# Editing a minibinder against a YezG family immunity protein

The target is a YezG family immunity protein from Eubacteriales.

Target sequence: MMNDKIYQLIFDAVSDFLPEEWTDLIVYLEHGEEAYSYCFYVKTHGKYIKCFDLNIPEEKLLAAFARIEKKVSTERNKLDKCWSNMTMIIDGNGNMKTDFDYTDLSRGNYHYKKAWKKKYLV

Starting binder: GLANLRFTAANVRSLLAAAEAHPDGETFIWTDADGDAFRVRARATRFPDGSVFFRFRIRDADDEDEDDEDGLIEAEILRDGDDFRIYDQ

Modelled complex:
């Protein structure tokens, strides 16, 4: 189990990028041996928009992901069993939930990601 | 096919080279290290430090349905000289 303060750090790192009217934030953090794959989706006006399509200056978005990755990697390295994917879910009522997945994604994530989108981007 | 496409160092370097050889937004055919062909569309943002951020949309070579979200990989890759970093795939 990771330190509870990391979830607030993740939210704080992306909160300035959220549009004024948003209802759901879904964060996707995937970790491998020498790489990571990060994105988030924001539900606004009834549909999800991927972070790379939110008109965020890409330099700022990548810098935020780098800050998140540094802290997340540190906390993940303390765990006895390392997750391959973390999903952070924040709804319009202020609820925050975190799901961890241990599926081996080192050989590709295509089917995993299709199932993930169907599960979470509802 | 897309399910077998791996973002290995060899594949990523080949994909980045192919993207540099084509105009932004233009669909091109790219063949991975295993000989599988794909339709690729790329958009590049060039940073002042010389690095380039690529956004890719990748489909099987015979998939001409641009609205098929199930048959699509979206990848975001930063190239910095001879190094690269994958942000999403």

All structures and binding outcomes here are computer predictions, and none has been measured.

## 1. F47Q, I73V and E76Q

Binder F47, on strand 2, rests against target E58, E59 and L62. On strand 4, I73 touches target Y110, while E76 pairs with target K50 and contacts F52.

Predicted binding is about the same, so the starting binder remains the working design. Q47 hydrogen bonds to target E58 and the E59 backbone, V73 still reaches Y110, and Q76 keeps F52 but loses the salt bridge. Gains and losses may cancel.

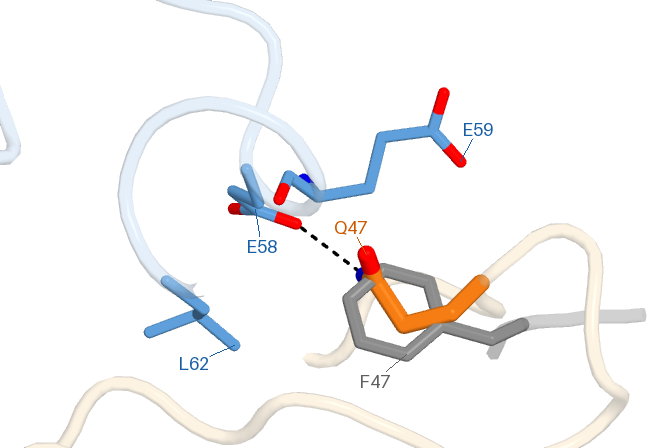
F47Q beside target E58, E59 and L62, with the old side chain gray, the new one orange and target residues blue. Here and below, any dashes link polar atoms that lie close in one sampled model; some don't hold up in repeat predictions, and the text doesn't count them.

## 2. Y87V

Binder Y87, on strand 5, makes a backbone-to-backbone hydrogen bond with target Y38 and lies against Y36, L62 and F65.

Predicted affinity rises sharply, and this candidate becomes the working design. V87 keeps the backbone bond and the L62 and F65 contacts but leaves Y36, as does binder R85. Binder D88 now touches target Y38. Small, β-branched valine suits strands, and probably lets this one sit more snugly against the target.

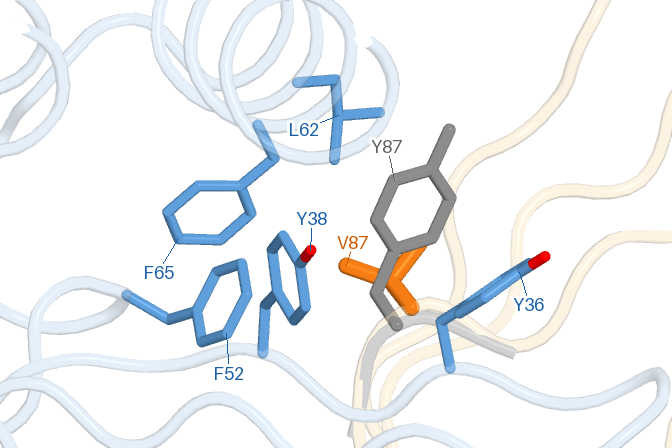
Y87V among target Y36, Y38, F52, L62 and F65.

## 3. V87F

Phenylalanine replaces binder V87, which touches target L62 and F65 and bonds to the Y38 backbone.

This is a poorer predicted binder, so valine stays. F87 retains those interactions, but binder D88 loses its contact with target Y38. Since phenylalanine lacks tyrosine's hydroxyl, the likely problem with both is the bulk of the ring.

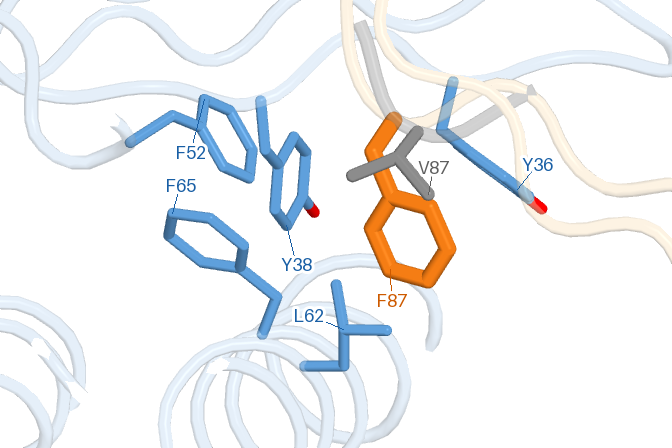
V87F among target Y36, Y38, F52, L62 and F65.

## 4. F47H, F54Y and D82N

Binder F47 leans on the target helix carrying E58, E59 and L62. Binder F54 (strand 3) and D82 (a loop) have no lasting target contacts.

The predicted effect is neutral, and the edits are dropped. H47 hydrogen bonds to E58 and touches E59, perhaps making up for losing L62. The other two positions stay off the interface.

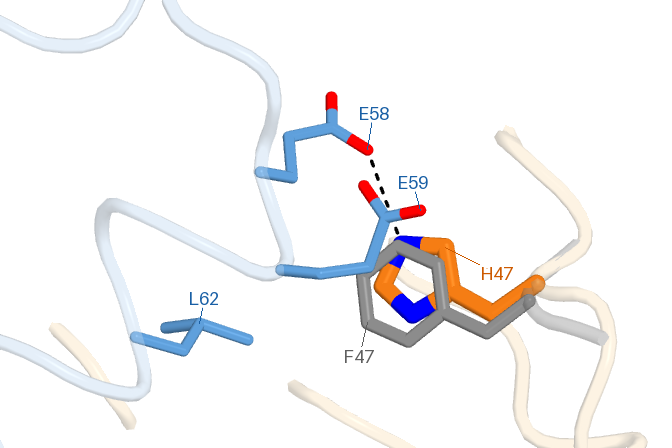
F47H beside target E58, E59 and L62.

## 5. G71L, E74W and L78Y

Binder loop residue G71 grazes target Y110. On strand 4, E74 forms salt bridges with target K50 and K117 while sitting near the similarly charged D53, and binder L78 touches target L62.

Predicted binding is much weaker, and the working design stands. W74 only brushes K50, whereas L71 and Y78 keep their predecessors' contacts. Binder R55 also loses its hydrogen bond to the target F52 backbone. Removing the acid between the lysines is a plausible cause, though no candidate isolates it.

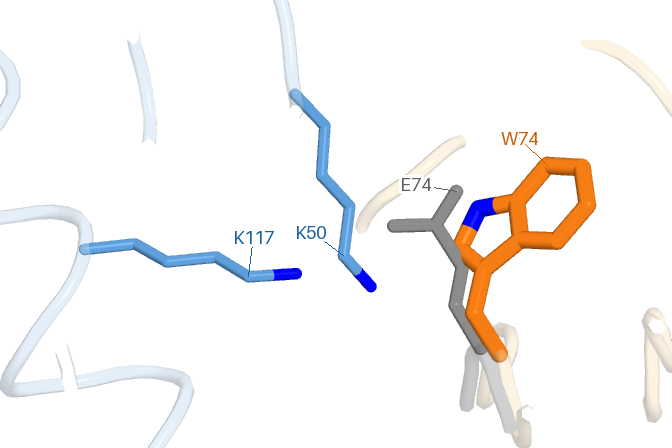
E74W with target K50 and K117.

## 6. F47H

Histidine alone now replaces binder F47, the ring against target E58, E59 and L62.

Predicted affinity holds level, and F47 is retained. Here H47 scarcely reaches E58, although binder T45 gains contact with it. The phenylalanine's packing appears dispensable.

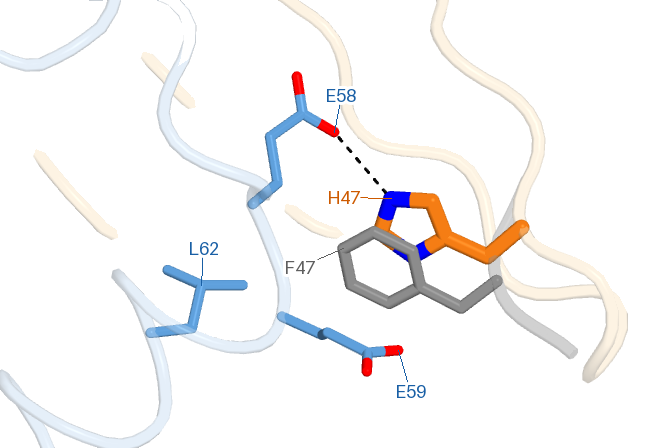
F47H near target E58, E59 and L62.

## 7. P48I

Binder P48 sits in the loop after strand 2, just skimming target E59.

The candidate is comparable by the score and is not kept. I48 makes a backbone hydrogen bond to E59. Replacing proline frees a backbone NH, but a bond at the rim may gain little over bonding to water.

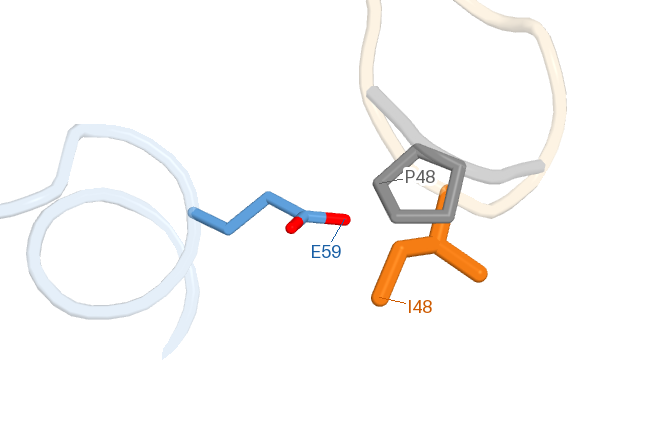
P48I next to target E59.

## 8. F47N

Small, polar asparagine replaces binder F47 opposite target E58, E59 and L62.

Predicted binding hardly moves, leaving the working design as it is. N47 has no persistent target contact, which strengthens the inference that this position contributes little.

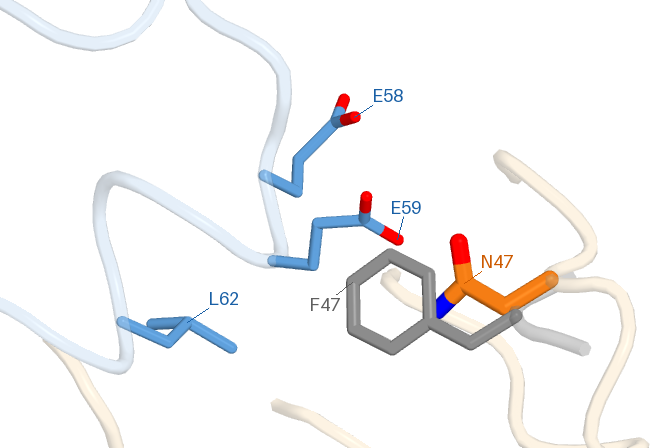
F47N with target E58, E59 and L62.

## 9. L72V

This edit shortens binder L72, a loop residue in marginal contact with target Y110.

The predicted effect is negligible, so leucine stays. V72 is just as peripheral, and there was probably little packing to lose.

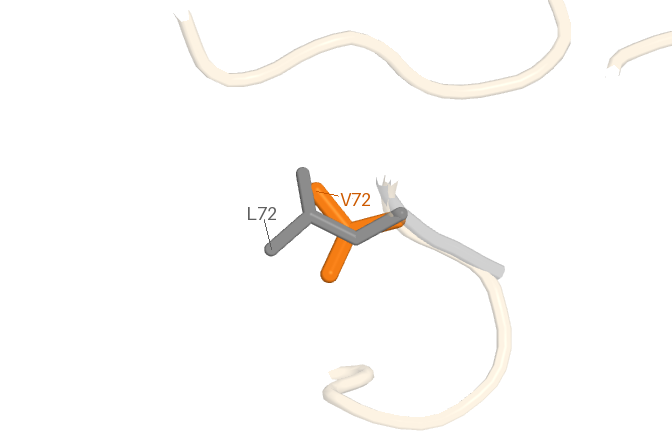
L72V, with no target residue near enough to draw.

## 10. A18L, G71D and V87Y

Binder A18, in helix 1, is off the interface, and G71 skims target Y110. Binder V87 bonds to the target Y38 backbone and touches L62 and F65.

Predicted affinity falls, and none of the edits is kept. D71 gains a salt bridge with target K114, but binder D70 loses its backbone bond to target Y110. Y87 keeps valine's contacts while binder D88 loses target Y38, as happened with F87. That fits a penalty for a ring at 87, although the loop edit may also matter.

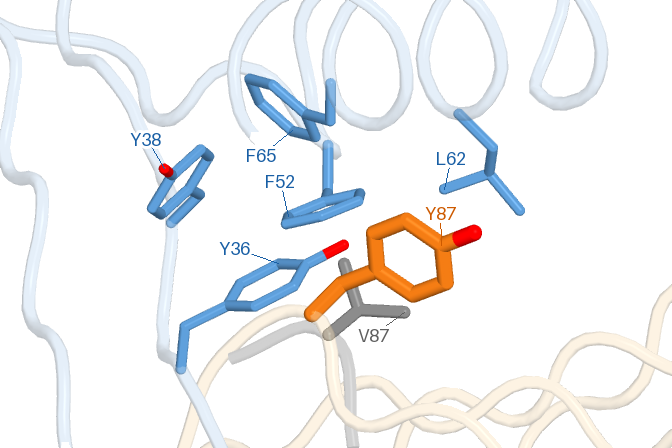
V87Y among target Y36, Y38, F52, L62 and F65.

## 11. E76R, I86N and D88Y

Binder E76 pairs with target K50 and touches F52. On strand 5, I86 grazes target Y36. Binder D88 hydrogen bonds to target S37, contacts Y38 and C39, and forms salt bridges with K50 and K113.

This candidate is a far poorer predicted binder and is discarded. It cannot be placed reliably on the target, so its contacts are unknown. Arginine near K50 could be repelled and tyrosine could crowd the site at 88, but neither effect is isolated.

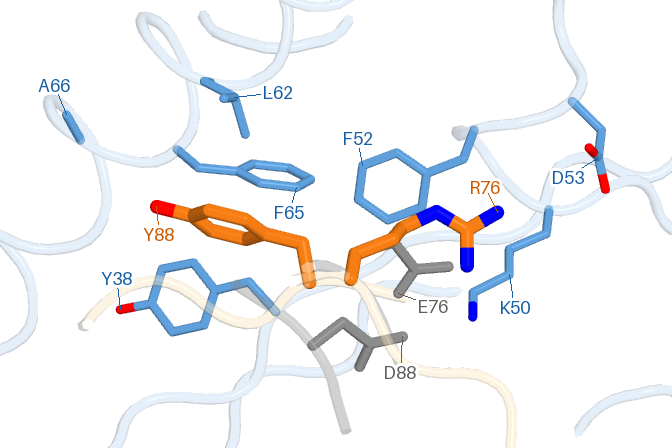
D88Y and E76R laid onto the working design's pose, near target Y38, K50, F52 and D53.

## 12. D49S, R79Q and D88N

Binder D49 (a loop) and R79 (strand 4) make no regular target contact. Binder D88 sits among target S37, Y38 and C39, pairing its charge with K50 and K113.

Predicted binding is stronger, and all three edits enter the working design. N88 gives up the salt bridges but hydrogen bonds to S37 and K113, keeps Y38 and C39, and adds target F52. S49 only brushes target E59, and Q79 stays clear. A neutral amide may be easier than a charge to bury beside aromatic rings, though the gain cannot be assigned to D88N alone.

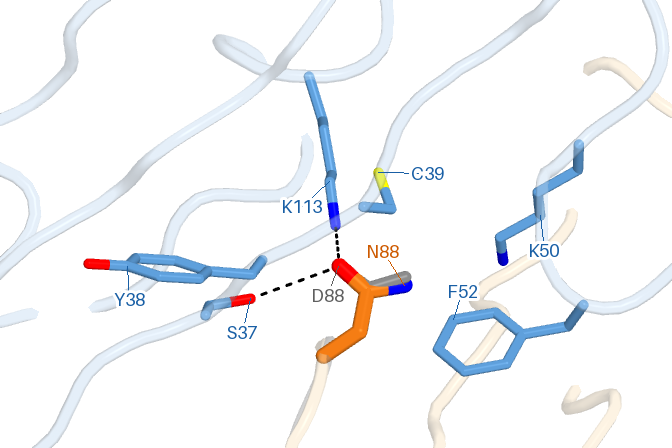
D88N among target S37, Y38, C39, K50, F52 and K113.

## 13. F47H

In the updated working design, histidine replaces binder F47, which still touches target E58, E59 and L62.

Predicted affinity is essentially unchanged, and the edit is set aside. H47 hydrogen bonds to both glutamates, apparently an even trade for the phenylalanine's packing.

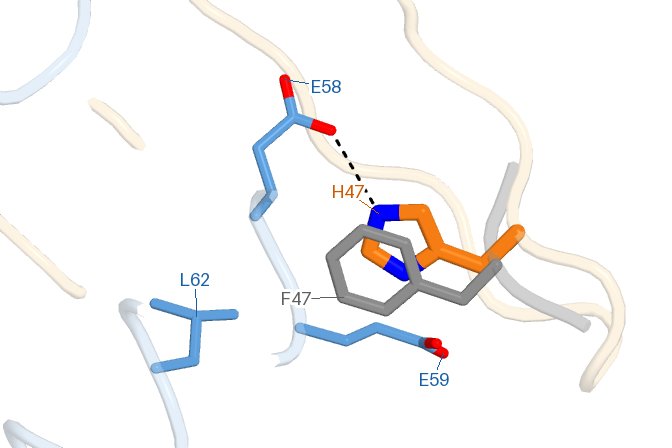
F47H facing target E58, E59 and L62.

## 14. D24S

Binder D24 is a loop acid with no sustained target contact.

The candidate is about level by the score, so D24 remains. Serine does not engage the target either, which likely explains why losing the charge matters so little.

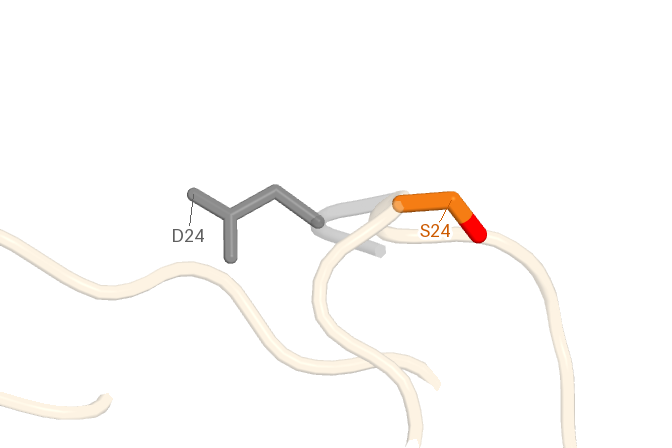
D24S, with the old binder laid onto the new pose and no target residue close enough to show.

## 15. N88W

Tryptophan replaces binder N88, which hydrogen bonds to target S37 and K113 and nestles against Y38, C39 and F52.

The predicted effect is strongly negative, and asparagine stays. W88 touches target Y28, Y38, C39, K50 and K113 but loses asparagine's hydrogen bonds. Binder V87 gains a backbone bond to target S37 yet leaves F65, and binder Q89 loses its backbone bonds to target S37 and N109. The large indole probably pushes the end of the strand out of place, at a cost its own packing cannot repay.

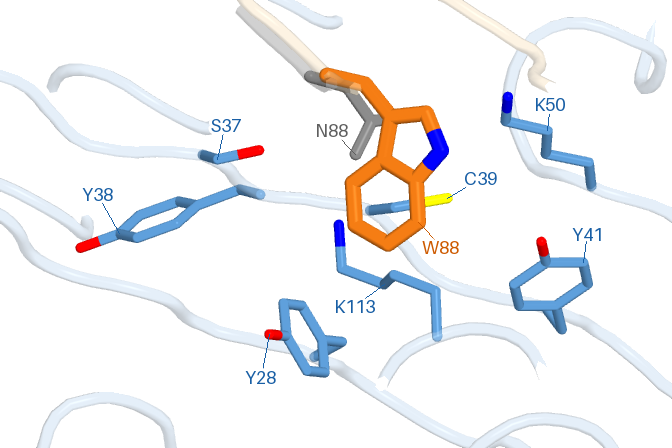
N88W among target Y28, S37, Y38, C39, Y41, K50 and K113.

## 16. D82N

This edit neutralizes binder D82, in a loop outside the interface.

No real change in predicted binding follows, and the edit is dropped. N82 also lacks a target partner, as in candidate 4.

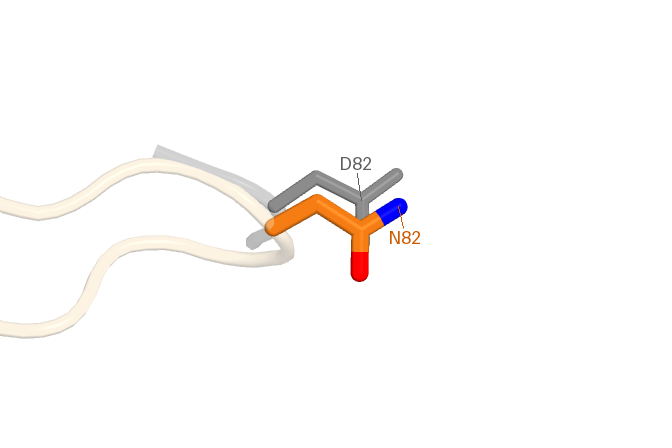
D82N, with no target residue within drawing range.

## 17. P23R

Arginine replaces binder P23, a loop residue that does not engage the target.

The predicted effect is neutral, so proline is retained. R23 finds no stable contact and is presumably too distant for its charge to matter.

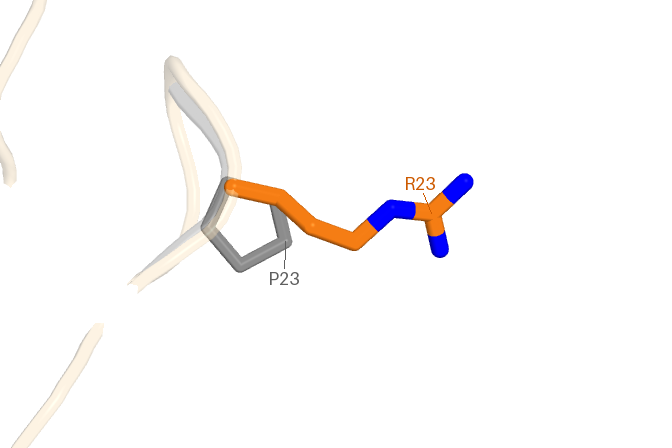
P23R, with no target residue nearby to show.

## 18. R55M, L72A and R85N

Binder R55, on strand 3, lies against target F52, bonds to its backbone and forms a salt bridge with D53. Binder L72 skims target Y110, and R85, on binder strand 5, hydrogen bonds to target Y36.

The candidate is inferior by the score and is not adopted. M55 keeps only the F52 packing, while A72 and N85 lose touch with the target. Binder D70 and E74 also lose their links to target Y110 and K117, respectively. Methionine mimics arginine's nonpolar stem without its charged tip, which may explain part of the decline.

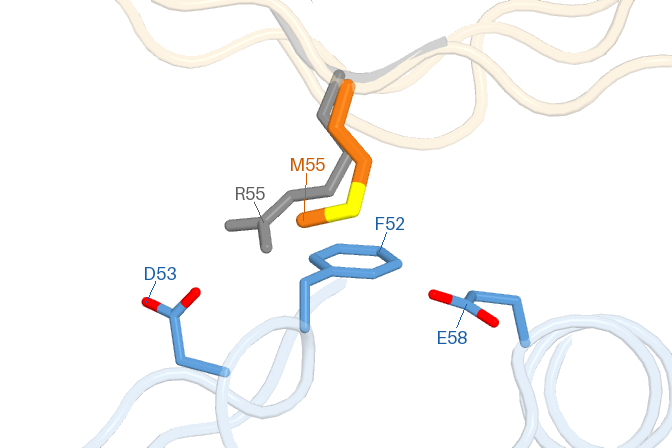
R55M beside target F52, D53 and E58.

## 19. F53M, R55N and V87S

Binder F53, on strand 3, contacts target F52, E58 and L62, and binder R55 engages target F52 and D53. Binder V87 touches target F52, L62 and F65 and bonds to the Y38 backbone.

Predicted affinity falls steeply, and the working design is unchanged. No dependable bound arrangement emerges, so contacts cannot explain the result. All three edits alter residues around target F52, and together they may leave that hydrophobic patch poorly covered.

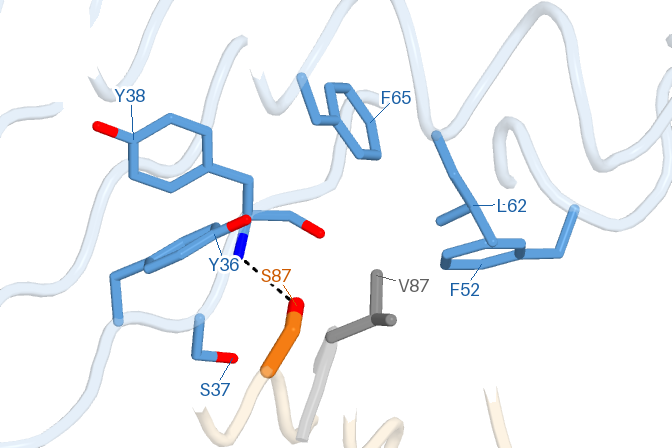
V87S with target Y36, S37, Y38, F52, L62 and F65.

## What the target wants from a binder

The best design is candidate 12, carrying D49S, R79Q, Y87V and D88N. It is a far better predicted binder than the start, with a confidently modelled interface.

Final binder: GLANLRFTAANVRSLLAAAEAHPDGETFIWTDADGDAFRVRARATRFPSGSVFFRFRIRDADDEDEDDEDGLIEAEILQDGDDFRIVNQ

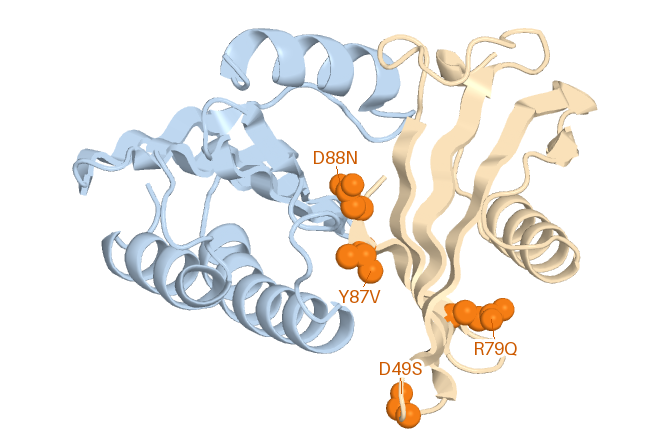
The whole final complex, with the target pale blue, the binder pale orange and side chains that differ from the start as orange spheres.

The predictions favor a binder strand that pairs with the backbone of target Y38 and carries compact side chains. The clearest preference is for valine at binder position 87, against target F52, L62 and F65. At 88, they favor a small hydrogen-bonding residue reaching target S37 and K113. Asparagine fits, though its gain came with two other edits.

Around that strand, the favored design keeps aromatic F53 against target F52 and L62, basic R55 opposite target D53, and acidic E74 and E76 near target K50. Support for these comes only from contacts and combined edits, and one candidate tolerates glutamine at 76. Binder position 47 accepts histidine or asparagine, and the single loop edits at 23, 24, 48, 72 and 82 make little predicted difference.

The predictions argue against aromatic rings at binder 87 and bulky residues at 88. More tentatively, they disfavor removing the charges at binder 55 and 74, placing a positive charge near target K50, or thinning the hydrophobic cover over target F52 and L62.